Designing a minibinder against an Enterococcus LexA DNA-binding domain protein

The target was the LexA repressor DNA-binding domain-containing protein from Enterococcus.

Target sequence: MPRKDRILLFIDEYMQAQGCAPTIREICANEEIKTTSLVYRHLLRLEKRGLIYRAYRFKSRSVRFTDEGKVYVKALRQALLADEKQTHANEE

Starting binder: PSYEELDDIWKAINERVDEILGDPDAEAGHFEATIEAASEILGNEEAARIVAENFDKDIPDQIDILAQLQ

This is the structural model for those sequences.
């Protein structure tokens, strides 16, 4: 799975579980990346694609999904769940 | 400078790092690329090294560091 897609899925799951967006450092921890700049580069590219935006320019936990981003990540999650069902069926 | 102006400066530094490295998954050269980007934008290599040394902090802390360098 591409790192950009893993980041989007993590942001969505984090928001559902915690009620707020993750910080960039929390995304780093999830991706096992030491450098916040690498995560921020992915976020900038996702913003340019129209999938996310920053609700607050200088505060942590500012990442939000656009309407297009919500559709994109829902499709990613559905595809991931379909793959997990197929994997479990093969293991049984 | 206002926090919004500092955030715009921070965004510009990060966009330049992305341009220098090119590969979104590139991990090598981040420190050197950050120094180069910050030197171009801030006009001060010593300030750029302080930025690069603190690039792993959360964005609000990085903005505070940038404010101290202005």
């Amino acid at each position: 799975m591409p790192r950009k897609d893993r980041i989007l899925l993590f942001i969505d799951e984090y928001m559902q579980a915690q009620g707020c967006a993750p910080t960039i450092r929390e995304i780093c921890a999830n991706e096992e990346i030491k450098t916040t700049s690498l995560v921020y580069r992915h976020l900038l590219r996702l913003e340019k694609r129209g999938l996310i935006y920053r609700a607050y320019r200088f505060k942590s936990r500012s990442v939000r999904f656009t309407d297009e981003g919500k559709v994109y990540v829902k499709a990613l999650r559905q595809a991931l769940l379909a793959d997990e069902k197929q994997t479990h069926a093969n293991e049984e | 400078p206002s926090y919004e102006e500092l955030d715009d400066i921070w965004k510009a530094i990060n966009e330049r790092v992305d341009e220098i490295l090119g590969d979104p998954d590139a991990e090598a050269g981040h420190f050197e690329a950050t120094i180069e980007a910050a030197s171009e934008i801030l006009g001060n290599e010593e300030a750029a090294r302080i930025v690069a040394e603190n690039f792993d902090k959360d964005i609000p802390d990085q903005i505070d560091i940038l404010a101290q360098l202005q």

All structures and binding outcomes here were computed, and none was checked by experiment.

Trial 1 made P24K and E27Y in the starting binder, the initial working design. Loop residue Pro24 had rested against the target's His42 and Arg45, and Glu27 in helix 2 against its Leu38. The variant's affinity was estimated to be lower than the working design's. It could not be placed reliably, but a lysine beside target Arg45 may have been repelled.

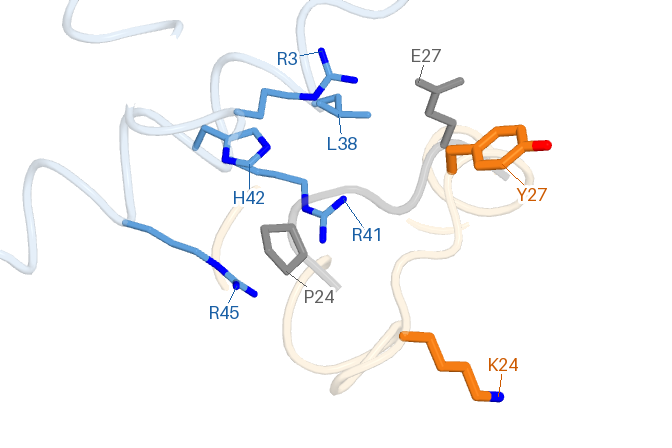
P24K and E27Y overlaid on the earlier pose near target Leu38, His42 and Arg45, with old side chains gray, new ones orange and target residues blue. Throughout, dashed lines are the polar contacts of just the one model drawn; some don't hold up in repeat predictions, and the text doesn't count them.

Trial 2 combined D7Q, I59V and Q62L. Asp7 in helix 1 had formed salt bridges with target Arg54 and Arg57. In helix 4, Ile59 had touched target Ile24 and Tyr40, and Gln62 had hydrogen-bonded to target Thr36. With these included, the binder was predicted to underperform the working design. No dependable pose emerged, though losing a charge, some hydrophobic bulk or a polar group could each have mattered.

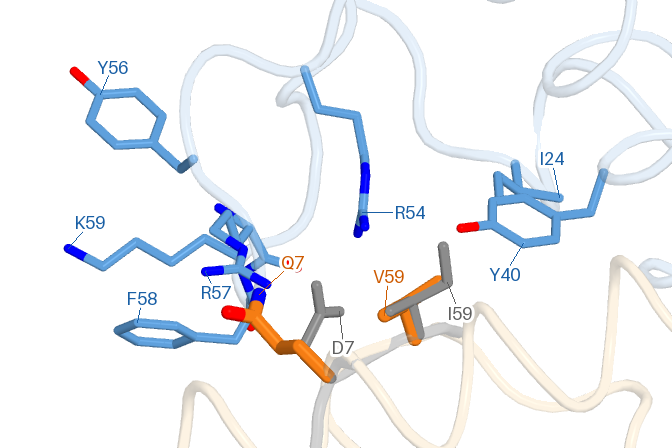
I59V and D7Q overlaid on the earlier pose, with target Ile24, Tyr40, Arg54 and Arg57.

Trial 3 tried N14T and D23K. Asn14 in helix 1 had lain against target Tyr40, and the loop backbone at Asp23 had hydrogen-bonded to target Arg41. The computed binding verdict was unfavorable. The new contacts were uncertain, but turning an acid into a base near arginine was plausibly costly.

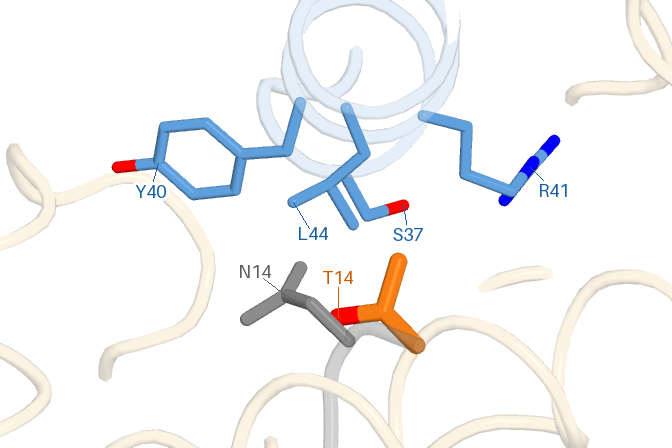
N14T beside target Tyr40, Arg41 and Leu44.

Trial 4 paired D8E in helix 1 with D58K in the loop before helix 4. These aspartates had formed salt bridges with target Arg57 and Arg25, respectively. Predicted binding appeared diminished. Without a trustworthy structure, the charge reversal facing Arg25 was only the likelier suspect, since D8E kept its charge.

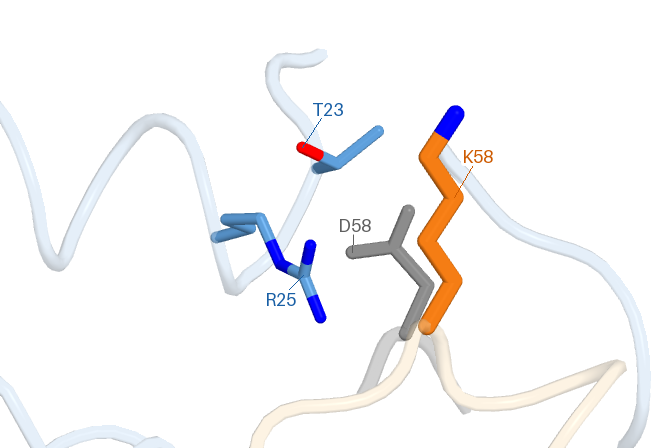
D58K overlaid on the earlier pose, with target Thr23 and Arg25.

Trial 5 introduced E4K, D25V and K57G. Glu4 in helix 1 had touched target Phe58. In the loops, Asp25 had paired with target Arg3 and hydrogen-bonded to target His42, while Lys57 had grazed target Arg25 and Thr36. Carrying these, the binder was modelled to bind worse than the working design. Its placement was unclear, but valine could make neither of the aspartate's polar interactions, which may have contributed.

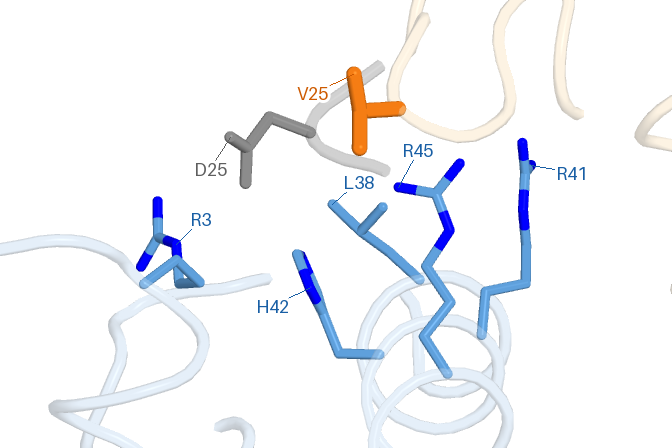
D25V near target Arg3, Leu38 and His42.

Trial 6 made P24D and F31E. Pro24 had met target His42 and Arg45, whereas Phe31 in helix 2 had no lasting target contact. Affinity was estimated to be close to that of the working design, which was retained. Asp24 only brushed target Leu38 and Arg41. Binder Glu15 gained a salt bridge to target Lys48 and binder Glu27 reached target Ile33 and Lys34, while binder Asp23 and Gln62 lost their hydrogen bonds. Gains and losses perhaps cancelled.

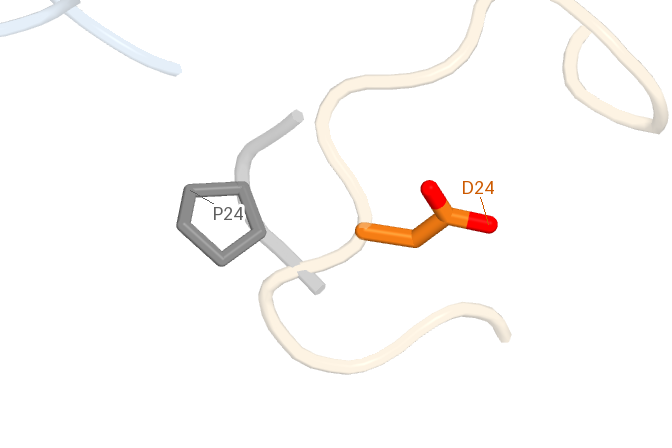
P24D with the old binder overlaid on the new pose and no target residue close enough to draw.

Trial 7 put V17A and D18K in helix 1. Val17 had skimmed target Arg41, and Asp18 had formed salt bridges with target Arg41 and Arg45. With this pair, the binder was expected to fall short of the working design. The pose was unresolved, but a lysine facing those arginines probably replaced attraction with repulsion.

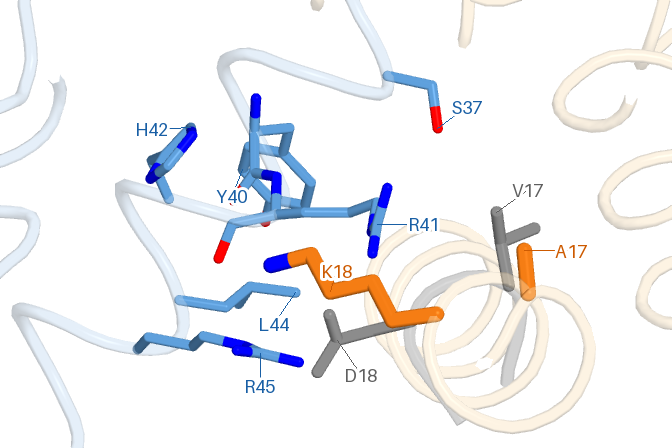
D18K and V17A overlaid on the earlier pose, with target Arg41, Leu44 and Arg45.

Trial 8 combined H30Q and I59M. His30 in helix 2 had sat against target Thr35 and Leu38, and Ile59 against target Ile24 and Tyr40. The predicted binding verdict was favorable, and this became the working design. Gln30 hydrogen-bonded to target Arg41, and Met59 kept the isoleucine's partners. The binder's backbone gained hydrogen bonds from Glu4 to target Arg57 and from Asp56 to target Thr36, while binder Asp23 and Gln62 lost theirs. Glutamine's amide suits an arginine, and flexible methionine may have fitted the hydrophobic patch better, but neither was tested alone.

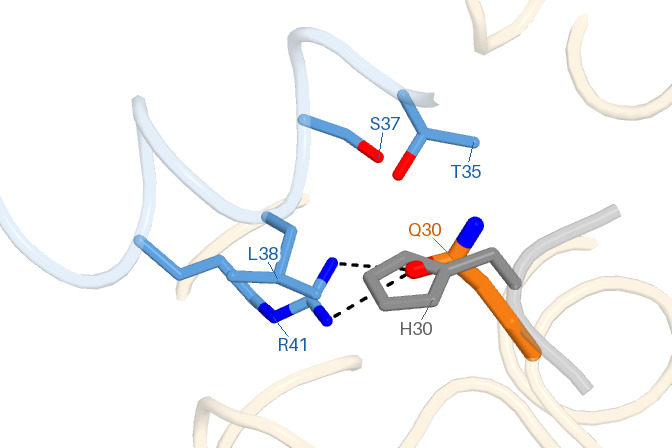
H30Q with target Thr35, Leu38 and Arg41.

Trial 9 tried W10I and E27Q. Trp10 in helix 1 had leaned on target Tyr40, and Glu27 on target Leu38. Modelled binding appeared greatly diminished. No reliable complex was obtained. A beta-branched residue may have strained the helix, or losing an acid may have weakened attraction to this basic surface.

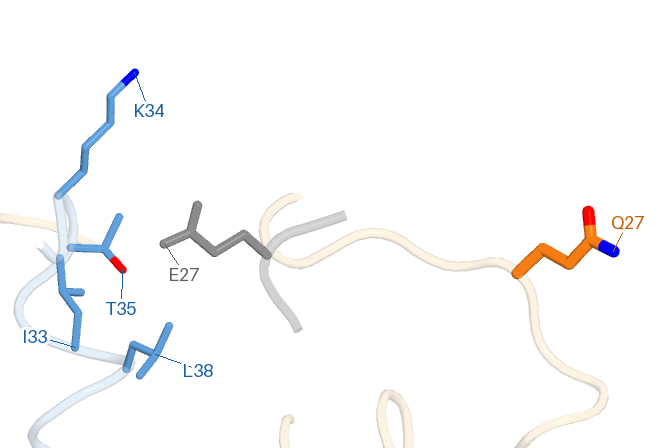
E27Q overlaid on the earlier pose, with target Ile33, Lys34 and Leu38.

Trial 10 made A47S and the reversion M59I. Ala47 in helix 3 had no consistent target contact, while Met59 had touched target Ile24 and Tyr40. Carrying both, the binder was predicted to bind far worse than the working design. Its position was uncertain. The result hinted that methionine mattered, although Ser47 could have destabilized the binder's own helix.

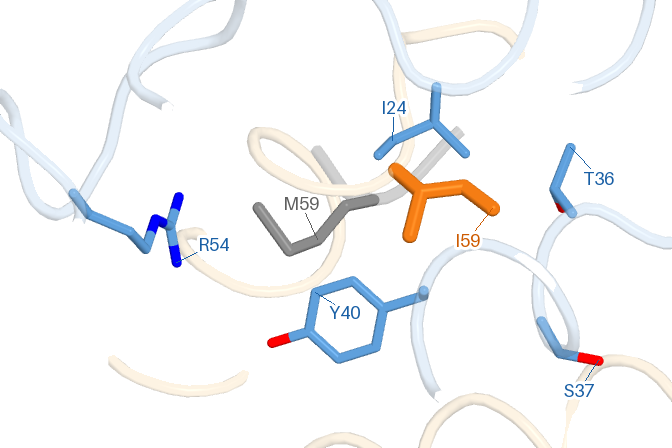
M59I near target Ile24, Thr36 and Tyr40.

Trial 11 introduced E4W and E27I. Glu4 had met target Arg57 through packing and a backbone hydrogen bond, and Glu27 had touched target Leu38. Estimated affinity was far lower than the working design's. There was no dependable structure to explain this, though every variant replacing binder Glu27 had now fared worse.

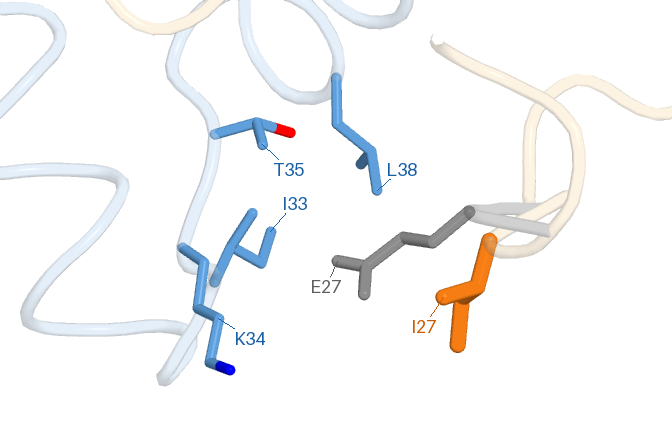
E27I overlaid on the earlier pose, with target Lys34, Thr35 and Leu38.

Trial 12 combined E4R, E45P and F55T. Glu4 had contacted target Arg57, Glu45 in helix 3 had no regular target partner, and loop residue Phe55 had rested on target Ser37. With these included, the binder was predicted to outbind the working design, and replaced it. Thr55 formed backbone hydrogen bonds with target Thr36 and Ser37. Binder Asp58 gained a hydrogen bond to target Arg25's backbone, while binder Asp56 lost its bond to target Thr36. Arg4 lay against target Phe58, despite the like charge of target Arg57 nearby. The smaller threonine may have let the loop settle closer, though its share was not isolated.

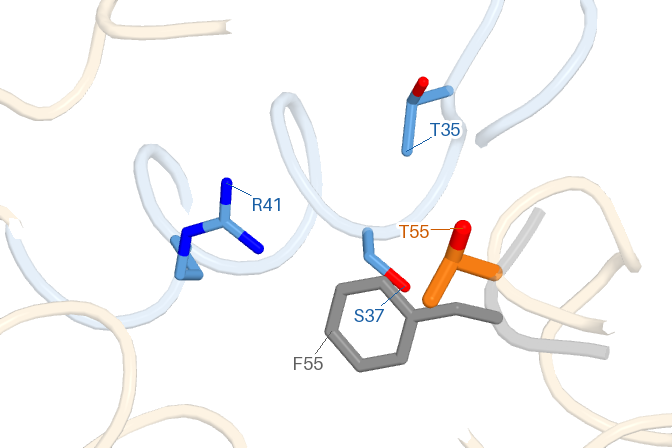
F55T with target Thr35, Ser37 and Arg41.

Trial 13 paired R4L with D18L. Arg4 had touched target Phe58, and Asp18 had formed a salt bridge with target Arg45. The computed binding verdict was strongly unfavorable. New contacts could not be assigned, but losing that salt bridge was a plausible cause.

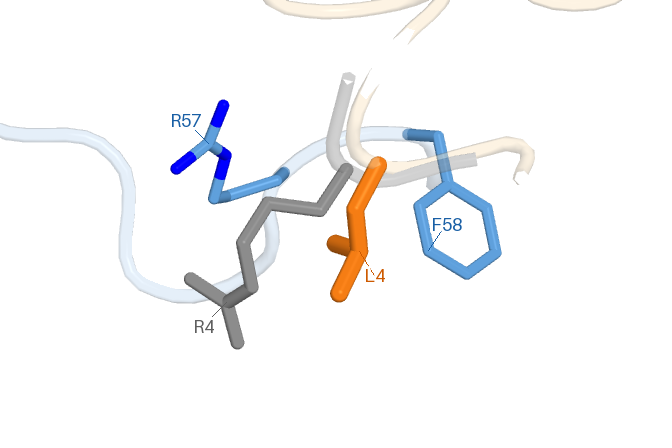
R4L beside target Arg57 and Phe58.

Trial 14 made D7N and M59Y. Asp7 had paired with target Arg54 and Arg57, and Met59 had nestled against target Ile24 and Tyr40. Predicted binding appeared sharply reduced. No clear pose was found. Asparagine lacked the charge for those salt bridges, and a rigid tyrosine may have been too bulky for the patch.

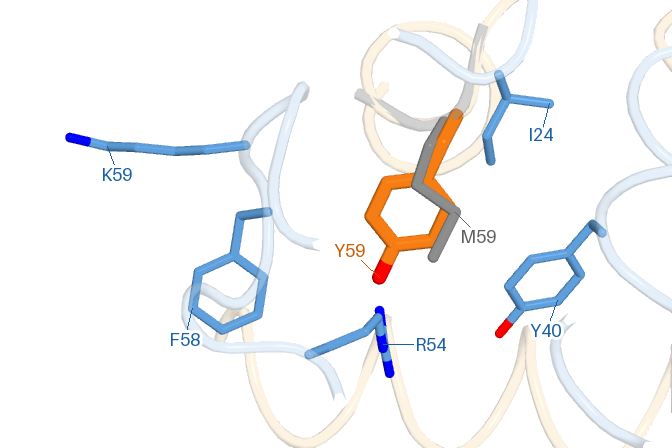
M59Y overlaid on the earlier pose, with target Ile24, Tyr40 and Arg54.

Trial 15 tried the reversion R4E with N14D. Arg4 had lain on target Phe58, and Asn14 against target Tyr40 and Arg41. Carrying these, the binder was expected to bind far worse than the working design. Its geometry was unresolved, but extra negative charge was apparently not enough, even against an arginine-rich site.

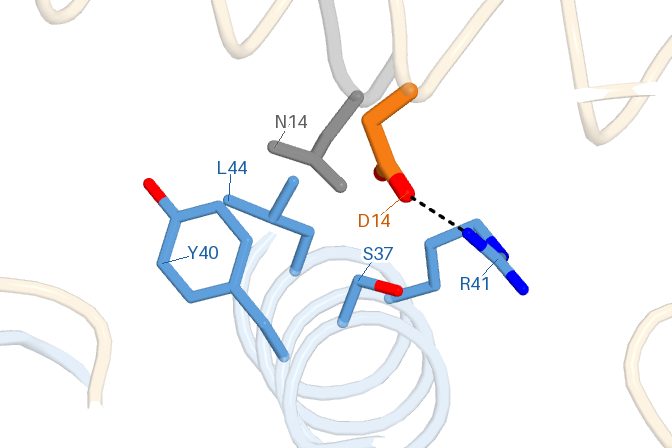
N14D with target Tyr40, Arg41 and Leu44.

Trial 16 introduced N14H, D25S and D56E. Asn14 had touched target Tyr40 and Arg41, Asp25 had engaged target Arg3 and His42, and the loop backbone at Asp56 had hydrogen-bonded to target Arg25. Affinity was estimated to be far below the working design's. The complex was too uncertain to read, but histidine may have crowded its neighbors, and serine could not keep the salt bridge to target Arg3.

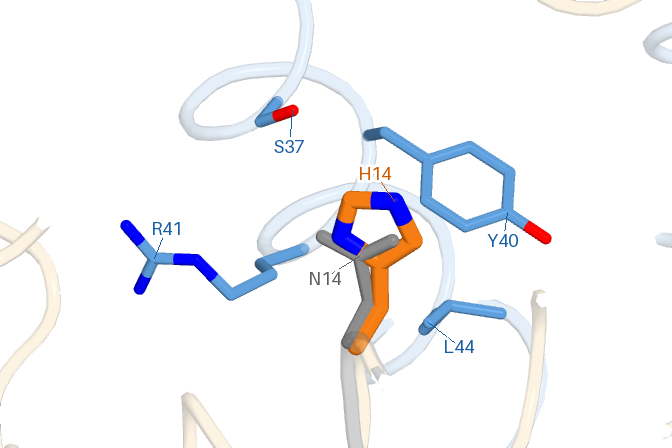
N14H near target Ser37, Tyr40 and Arg41.

Trial 17 combined D18E and P24W. Asp18 had paired with target Arg45, and Pro24 had sat against target His42 and Arg45. With both included, the binder was predicted to trail the working design by a wide margin. It had no reliable placement. The longer acid may have misaligned the salt bridge, or tryptophan may have distorted the loop.

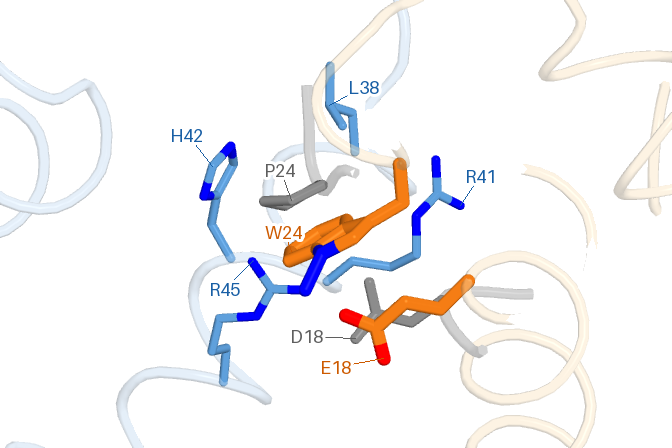
P24W and D18E with target Arg41, His42 and Arg45.

Trial 18 made W10L and A26N. Trp10 had pressed against target Tyr40, and loop residue Ala26 had grazed target Leu38 and Arg41. The predicted binding verdict was strongly favorable, making this the working design. Leu10 scarcely reached target Tyr40 and Asn26 held no stable target contact, so their own contacts did not explain the gain. Elsewhere, binder Asn14 gained a hydrogen bond to target Arg41, while target Arg45 gained packing from binder Asp18 and a hydrogen bond from binder Gly22's backbone. Leucine, smaller than tryptophan and better suited to a helix than isoleucine, may have helped helix 1 seat itself, but A26N could also have contributed.

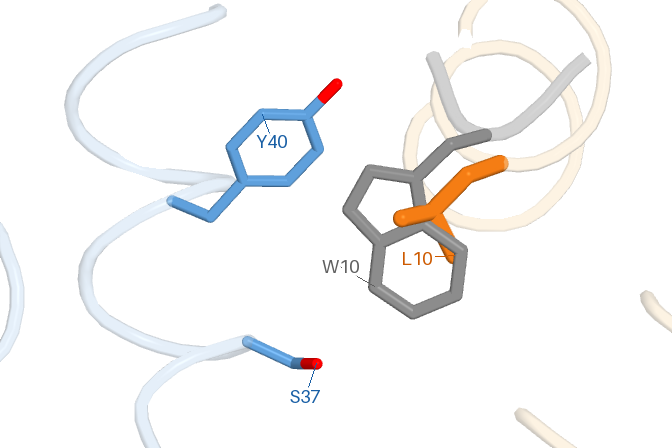
W10L beside target Ser37 and Tyr40.

Trial 19 put K11N and D18S in helix 1. Lys11 had lain along target Leu44, and Asp18 had packed and paired with target Arg45. Modelled binding appeared diminished. Asn11 only brushed target Tyr40 and Leu44, and Ser18 only skimmed target Arg41, so lost packing and the missing salt bridge were likely causes.

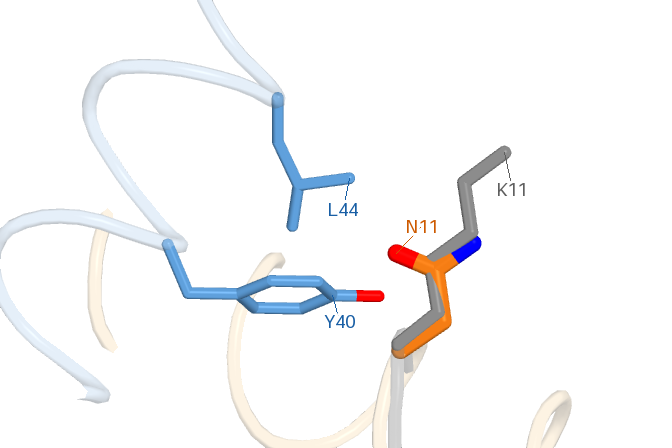
K11N with target Tyr40 and Leu44.

The best design overall came from trial 18 and carried E4R, W10L, A26N, H30Q, E45P, F55T and I59M. It was predicted to bind far better than the start, with a confidently modelled interface.

Final binder: PSYRELDDILKAINERVDEILGDPDNEAGQFEATIEAASEILGNPEAARIVAENTDKDMPDQIDILAQLQ

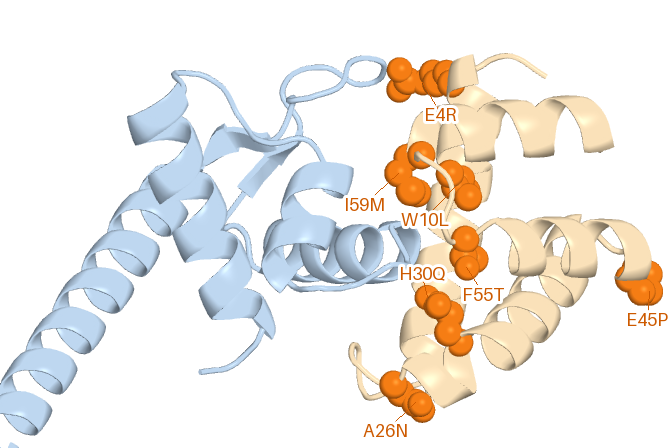
The whole final complex, with the target pale blue, the binder pale orange and side chains that differ from the start as orange spheres.

The predictions favored a binder with acids placed against the target's basic residues: Asp7 against Arg54 and Arg57, Asp8 against Arg57, Glu15 against Lys48, Asp18 against Arg45, Asp25 against Arg3, and Asp58 against Arg25. They favored neutral amides at binder positions 14 and 30 for hydrogen bonding to target Arg41, methionine at 59 against target Tyr40, and a small threonine at 55, where the backbone met target Thr36 and Ser37. Binder Lys11, Pro24 and Glu27 supplied packing on target Leu44, His42 and Leu38, respectively, and the best design had arginine at 4 against target Phe58 and leucine at 10.

The predictions disfavored variants that neutralized or reversed the interface acids, replaced binder Asn14, Asp18 or Glu27 even conservatively, or put large aromatics at binder positions 24 or 59. Because mutations always came in groups, each of these preferences remained an inference.